Fitting a nanobody to a Flavobacteriales Rieske domain-containing protein

The site on this Rieske domain-containing protein, from a Flavobacteriales bacterium, poses a problem of mixed chemistry. Its short strands and loops set hydrophobic side chains among hydroxyls, carboxylates and backbone groups, and a binder has to cover the former without stranding the latter away from water. All structures and binding outcomes here are model predictions, not experimental findings.

Target sequence: MPRYLIIPIIICTLSLSECRNNSNEHTIPDVRVNIDIDVNLPQYNNLNFIGGWVYLKGGYNGIIVHRSTVDVLAAYERQAPYLVEEGCRIDVDSNGVTCRDHCSGSEWLLFDGQLVKGPAPYPLKQYRSSFDGVRLSIRN

Starting nanobody sequence: QVQLQESGGGLVQPGGSLRLSCAASGDISNALLMGWYRQSPGKQRELVATITGDGITVHVYSVKGRFTISRENAKNAWYLQMNSLKPEDTGVYYCHALWLDGSNSWGQGTQVTVSS

Predicted complex (target, then binder):
Amino acid sequence: MPRYLIIPIIICTLSLSECRNNSNEHTIPDVRVNIDIDVNLPQYNNLNFIGGWVYLKGGYNGIIVHRSTVDVLAAYERQAPYLVEEGCRIDVDSNGVTCRDHCSGSEWLLFDGQLVKGPAPYPLKQYRSSFDGVRLSIRN
Amino acid sequence: QVQLQESGGGLVQPGGSLRLSCAASGDISNALLMGWYRQSPGKQRELVATITGDGITVHVYSVKGRFTISRENAKNAWYLQMNSLKPEDTGVYYCHALWLDGSNSWGQGTQVTVSS
Repeated sequence: MPRYLIIPIIICTLSLSECRNNSNEHTIPDVRVNIDIDVNLPQYNNLNFIGGWVYLKGGYNGIIVHRSTVDVLAAYERQAPYLVEEGCRIDVDSNGVTCRDHCSGSEWLLFDGQLVKGPAPYPLKQYRSSFDGVRLSIRN
Repeated sequence: QVQLQESGGGLVQPGGSLRLSCAASGDISNALLMGWYRQSPGKQRELVATITGDGITVHVYSVKGRFTISRENAKNAWYLQMNSLKPEDTGVYYCHALWLDGSNSWGQGTQVTVSS
């Protein structure tokens, strides 16, 4: 019986310690996202219109779903990618085109997640989504 | 596939004006976004302004009050009026469209240089 096969366990622990140094104050922690919705339900009716949107629970601090094209329901993390420990959430503007973090004044375009106004340094964090015309799946 | 072509770039002094035009090879009435991006030396391409199919305009903060996006559906064109130009506005300006089917079109770019 080889008594010296413990070396792989020690290597795994060292690798975990070294891989954790790439976060910064504007990086949103990964949390599991596994959401399925039927867009025909009454609470999701806004998603049947281009520029329509809803808030969902989930992600780090909520999710914005936006109907960007006839084929695309985009899913964005609602936590502002700026001083993440402050916990400021992004609100969709009444026009359904832009959204903002009222804490920092940062603004984004919902159609493609691009930054309109800083100080935030990043586009919206986007989750993987797939849409078949009835069901929306959101995953990370 | 709809093709886009920019015109109106050039060399201008600080405080001057330019008008960029984007001509599309097809109908723009179904575009969801029609916009302008720019790329400064050593930087990534960034949004400047966009207009939605229903006429909502968005301008980035650095150009707000100086640049105005507009469109002319009958000519399959949109424009960027650039006033009070600054050296930091120097770069290659690209027109952009997002179509109803989720596809994007880009022009080849036009150089804008603002210098003394």

Numbering runs sequentially along each chain, with no antibody scheme. Each mutation is made in the nanobody, on the running best, which at first is the starting design.

L98Y changes a CDR3 leucine that only grazes target T69 and F111. The variant's engagement with the target likely fades sharply. No reliable bound arrangement emerges, perhaps because a rigid phenol ring needs more room than the leucine occupies. L98 stays.

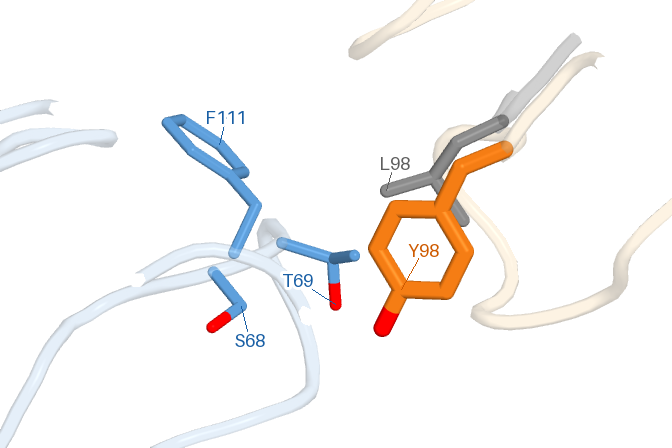
L98Y beside target S68, T69 and F111, with the old side chain gray, the new one orange and target residues blue. Here and below, any dashes link polar atoms that lie close in one sampled model; a bond that most other predictions lack is treated as absent in the text.

D101H replaces a CDR3 aspartate in marginal contact with target D71. In this variant, predicted recognition of the target is better. H101 hydrogen-bonds to D71 and rests against target V70. The gain plausibly comes from exchanging a like charge for a ring that can both donate a hydrogen bond and cover a hydrophobic neighbor. D101H enters the running best.

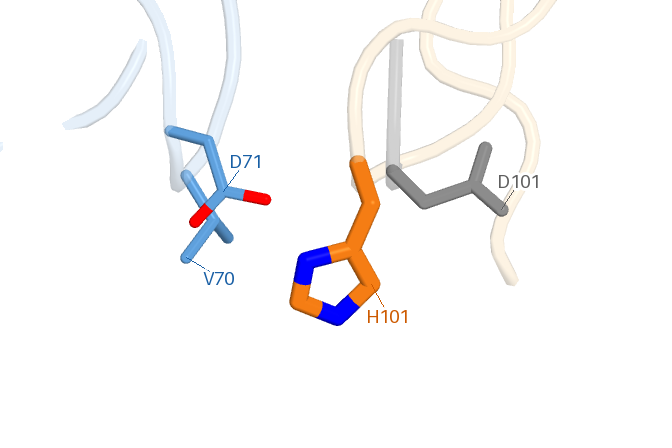
D101H with target V70 and D71.

V58P alters a CDR2 valine that lies against target T98 and V116. Set against the running best, the variant is predicted to be a much weaker binder. It cannot be placed on the target with confidence. Proline removes the backbone NH and restricts the chain, which may distort the strand that presents this position. V58 is kept.

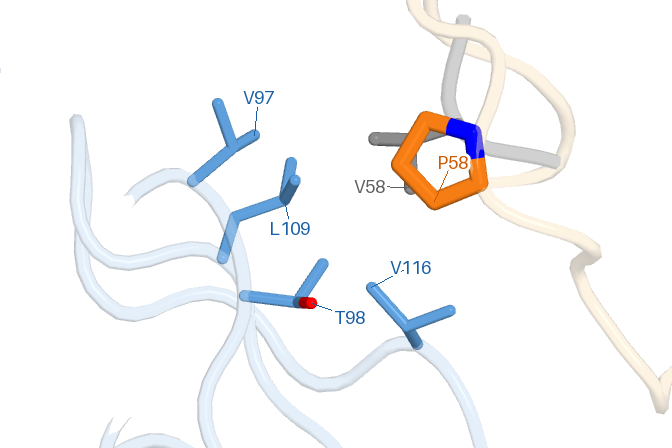
V58P with target V97, T98, L109 and V116.

L98F changes the CDR3 leucine, which in the running best sits against target T69. Engagement likely drops steeply, and the model finds no dependable complex. Phenylalanine lacks tyrosine's hydroxyl yet fares just as badly, pointing to the aromatic ring as the shared difficulty. The leucine remains.

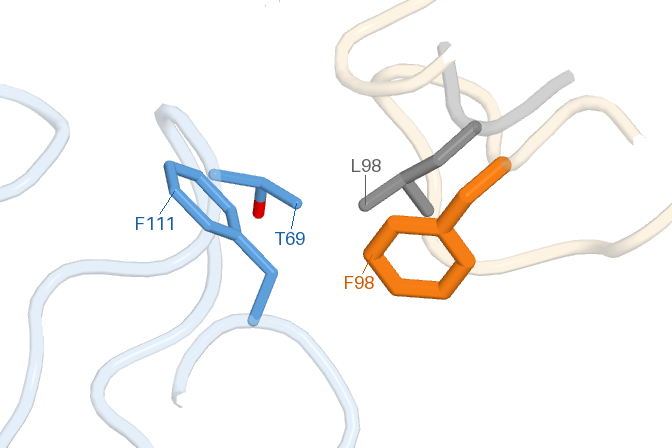
L98F with target T69 and F111.

I56L swaps the CDR2 isoleucine resting on target V97 for its isomer. Predicted recognition is far poorer. L56 still meets V97 and also reaches target N95, so the contacts do not explain the loss. Moving the branch away from the backbone may change the local fit or the shape of the loop. I56 is retained.

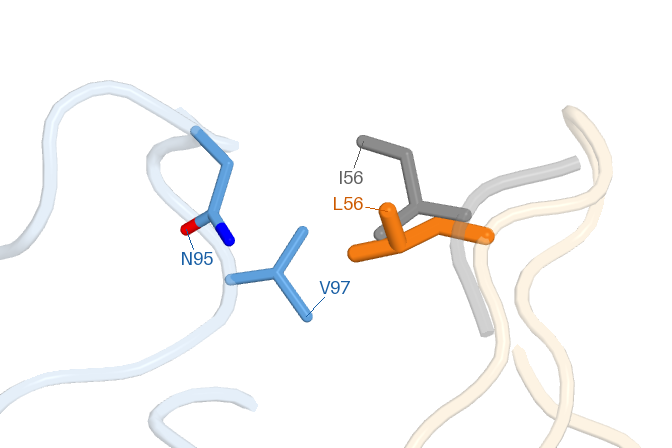
I56L with target N95 and V97.

G102S adds a side chain to a CDR3 glycine that just brushes target T69. Compared with the running best, the variant is a stronger binder in the model. S102 fits against T69 and hydrogen-bonds to it. A small hydroxyl seems well matched to this threonine, supplying a polar partner with little bulk. The running best now carries D101H+G102S.

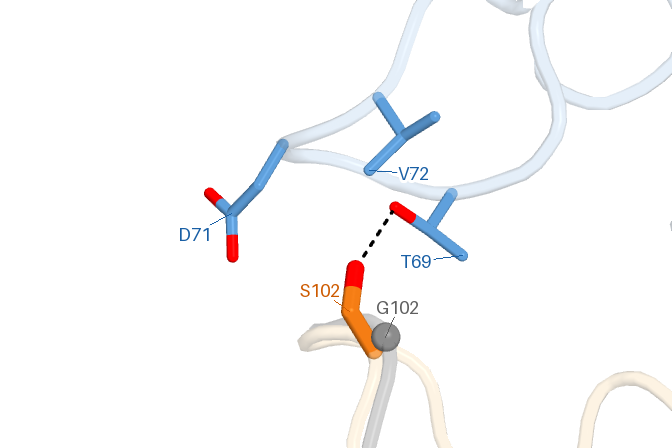
G102S with target T69, D71 and V72.

L98D puts a carboxylate in place of the CDR3 leucine that leans on target T69. Engagement likely falls away sharply, with no trustworthy binding mode. Aspartate is smaller than leucine, so bulk cannot be the only constraint, and partly burying a charge is probably costly here. L98 is kept.

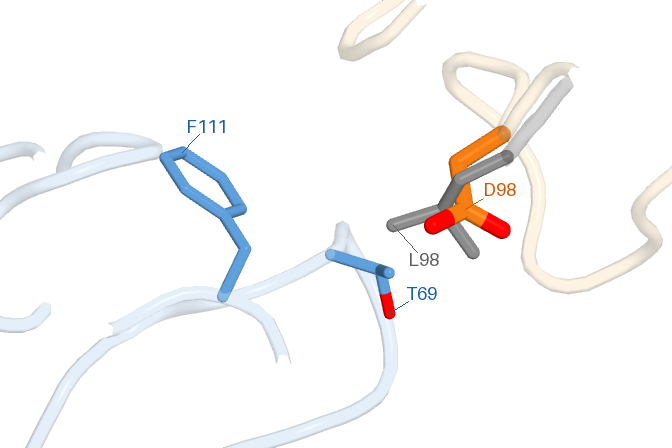
L98D with target T69 and F111.

L33F enlarges the CDR1 leucine that contacts target F111. Recognition is predicted to be much poorer. F33 keeps F111 and gains target V97, but neighboring nanobody L32 loses its contact with target I50. The larger ring may shift CDR1, making a new contact at the expense of a more useful one. L33 stays.

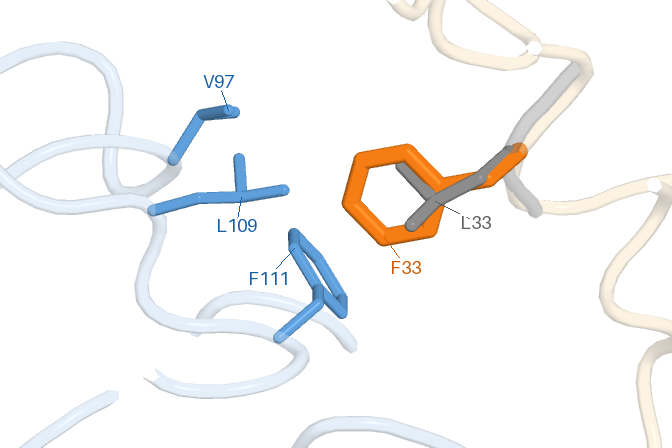
L33F with target V97, L109 and F111.

L100T changes a CDR3 leucine that meets target V70 through both side-chain contact and a backbone-to-backbone hydrogen bond. Against the running best, this is expected to be a far weaker binder. Its position on the target becomes uncertain. Threonine has the same backbone groups, but its shorter, more polar side chain probably covers V70 poorly. L100 is retained.

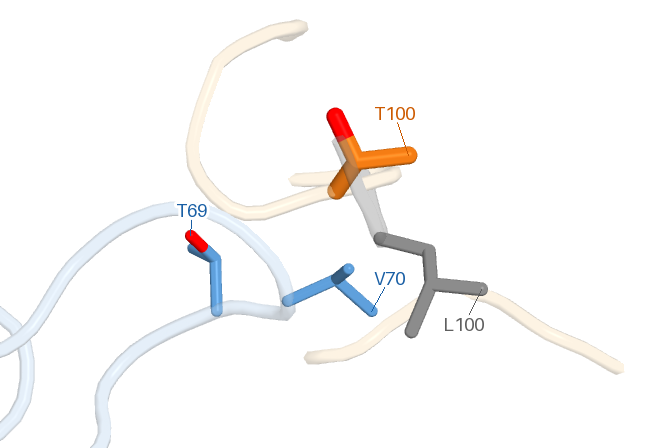
L100T laid onto the earlier design's pose, with target T69 and V70.

V58S makes a small polar residue of the CDR2 valine on target T98 and V116. Engagement likely weakens greatly, and no convincing complex forms. Serine keeps the backbone NH that proline removed, so the two results together suggest that valine's branched hydrophobic shape matters as well. V58 remains.

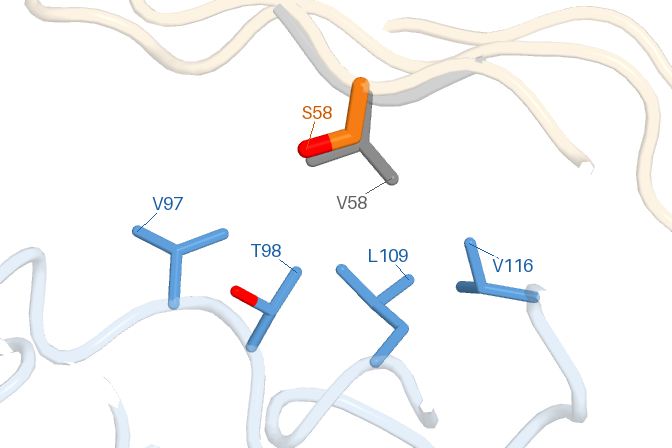
V58S laid onto the earlier design's pose, with target V97, T98, L109 and V116.

I56N introduces an amide where the CDR2 isoleucine covers target V97. Modelled recognition is far poorer, and the nanobody has no well-defined placement. An amide is a poor partner for valine's methyl groups. Since leucine also scores badly, this position appears to need isoleucine's shape along with its hydrophobicity. I56 stays.

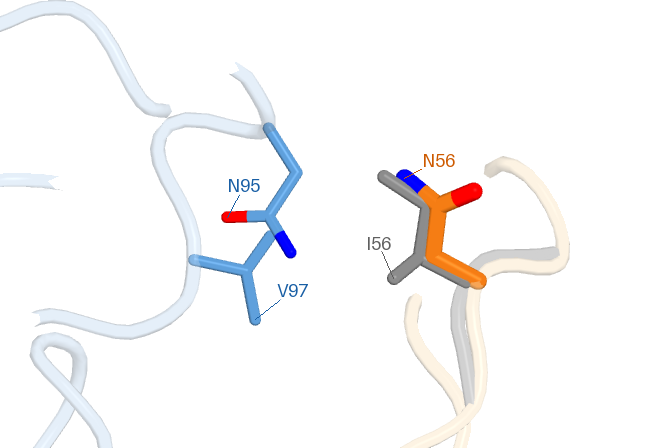
I56N laid onto the earlier design's pose, with target N95 and V97.

L98I moves the branch point of the CDR3 leucine beside target T69. Set against the running best, the variant is predicted to be a roughly equivalent binder. I98 only skims T69, and nanobody S102 no longer nestles against that residue, at no evident cost. Alongside the aromatic and acidic mutants, this suggests that the position accepts a medium aliphatic side chain without requiring an exact fit to T69. With nothing gained, L98 is kept.

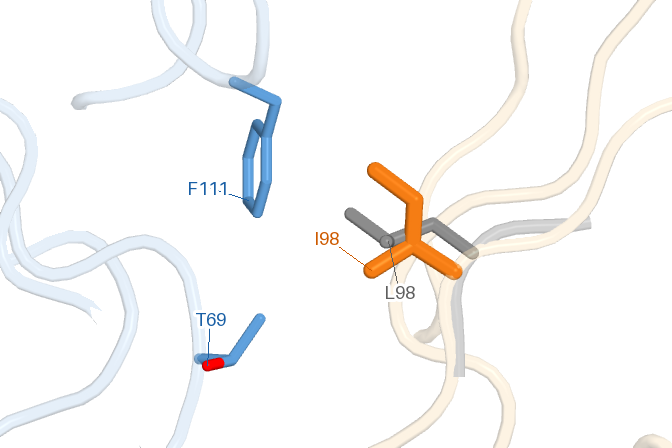
L98I with target T69 and F111.

L32N changes the CDR1 leucine that spans target I50 and T69. Engagement likely diminishes severely, and the model cannot settle on a bound structure. Asparagine has a similar outline but is polar, so the probable loss is hydrophobic cover for I50. This agrees with the L33F mutant, in which the same contact disappears. L32 remains.

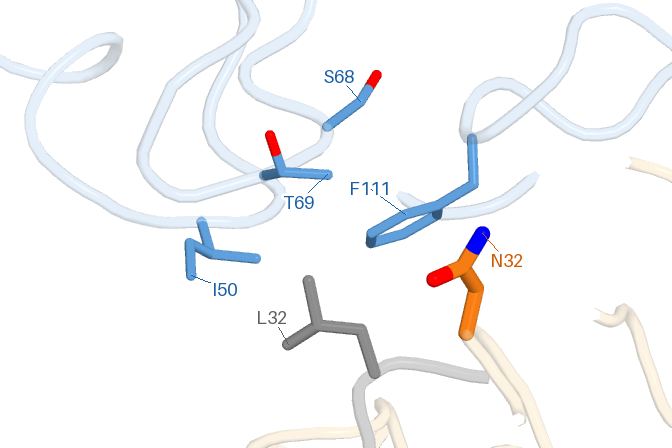
L32N with target I50, S68, T69 and F111.

I56L comes up again at the CDR2 contact with target V97, now on the background containing S102. Predicted recognition is once more far poorer. This time no credible complex is obtained. The same outcome on both backgrounds supports the inference that branching next to the backbone matters here. I56 is retained.

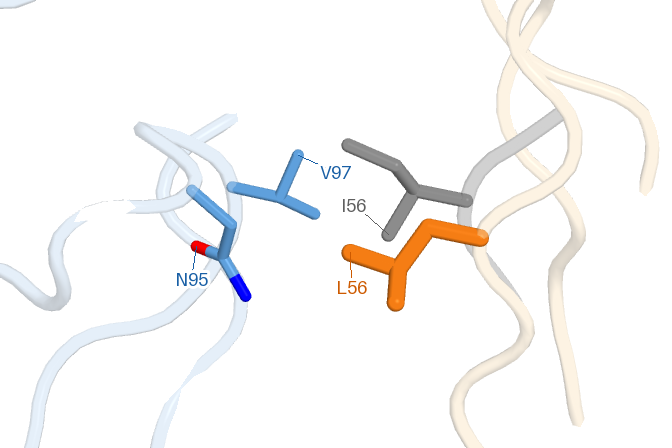
I56L with target N95 and V97.

S102Y replaces the CDR3 serine that touches and hydrogen-bonds to target T69. Relative to the running best, it is predicted to bind much more weakly. The docking becomes unreliable. Tyrosine also has a hydroxyl, but holds it much farther out, on a ring that probably crowds a space suited to glycine or serine. S102 stays.

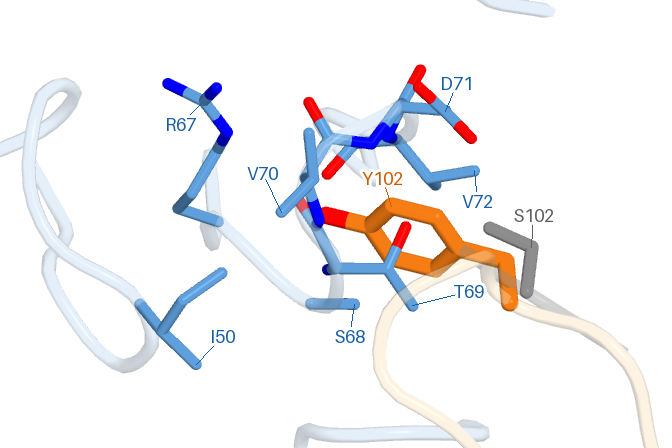
S102Y laid onto the earlier design's pose, with target I50, R67, S68, T69, V70, D71 and V72.

H101S shortens the CDR3 histidine that lies on target V70 and hydrogen-bonds to target D71. Engagement likely declines sharply. S101 makes only glancing contact with D71, and nanobody L100 loses its backbone hydrogen bond to V70. Serine is uncharged, so removing the original aspartate's repulsion seems insufficient. Histidine's reach and ring probably also help hold the loop in place. H101 is kept.

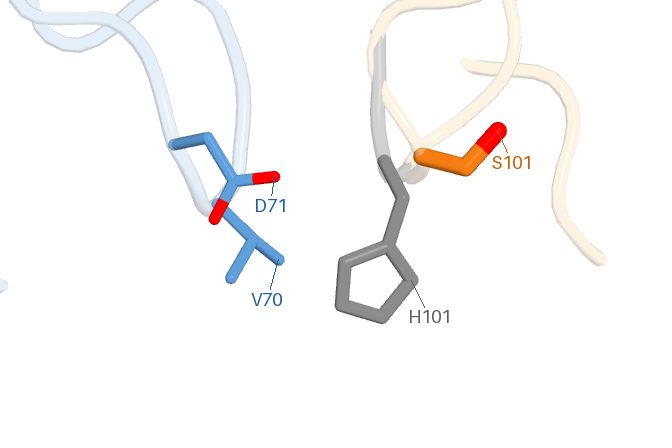
H101S with target V70 and D71.

L100N places an amide at the CDR3 leucine that covers target V70 and pairs with its backbone. Recognition is expected to be much poorer, with no secure placement on the target. As with threonine, keeping the backbone groups is not enough, which suggests that the pairing relies on a hydrophobic side chain alongside it. L100 remains.

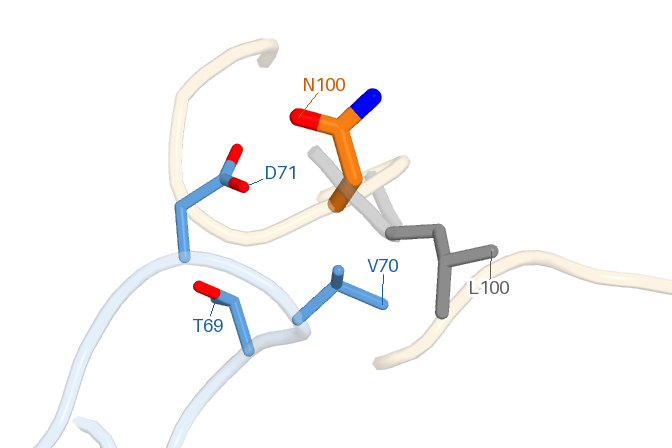
L100N laid onto the earlier design's pose, with target T69, V70 and D71.

The best design overall is D101H+G102S, which has a confidently modelled interface and is predicted to bind better than the start. It also shows a backbone hydrogen bond between nanobody Y61 and target V116, although neither mutation is at that position.

Final nanobody sequence: QVQLQESGGGLVQPGGSLRLSCAASGDISNALLMGWYRQSPGKQRELVATITGDGITVHVYSVKGRFTISRENAKNAWYLQMNSLKPEDTGVYYCHALWLHSSNSWGQGTQVTVSS

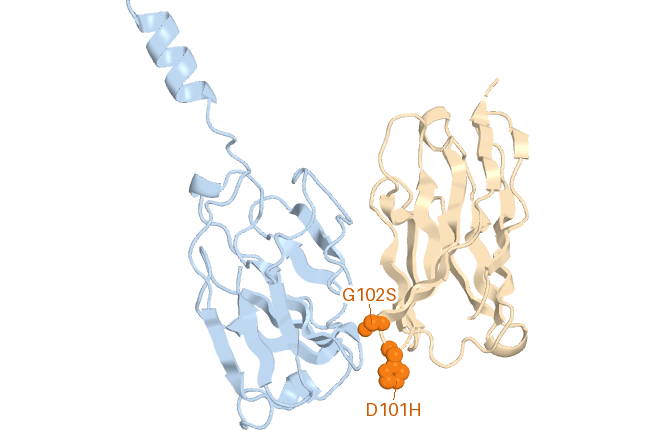
The whole final complex, with the target pale blue, the nanobody pale orange and the side chains changed by D101H+G102S as orange spheres.

The predictions favor a binder that covers this target's hydrophobic residues with closely fitted aliphatic side chains. That means nanobody L32 on target I50 and T69, L33 on target F111, I56 on target V97, V58 on target T98 and V116, and L100 on target V70 with its backbone pairing intact. Nanobody position 98 accepts leucine or isoleucine. The framework and CDR2 add contacts that no mutant tests: nanobody Y37 hydrogen-bonds to target D112, while T50, T52, V60 and Y61 meet target L109, V97, V116 and K117, respectively.

Polar groups are favored in CDR3 where they have a partner within reach, with histidine at 101 for target D71 and V70, and serine at 102 for target T69. The predictions argue against aromatic bulk at nanobody positions 33, 98 and 102, against polar replacements at 32, 56, 58, 98 and 100, and against an acid or a short serine at 101. Proline at 58 is also disfavored, as is even the seemingly mild exchange of isoleucine for leucine at 56.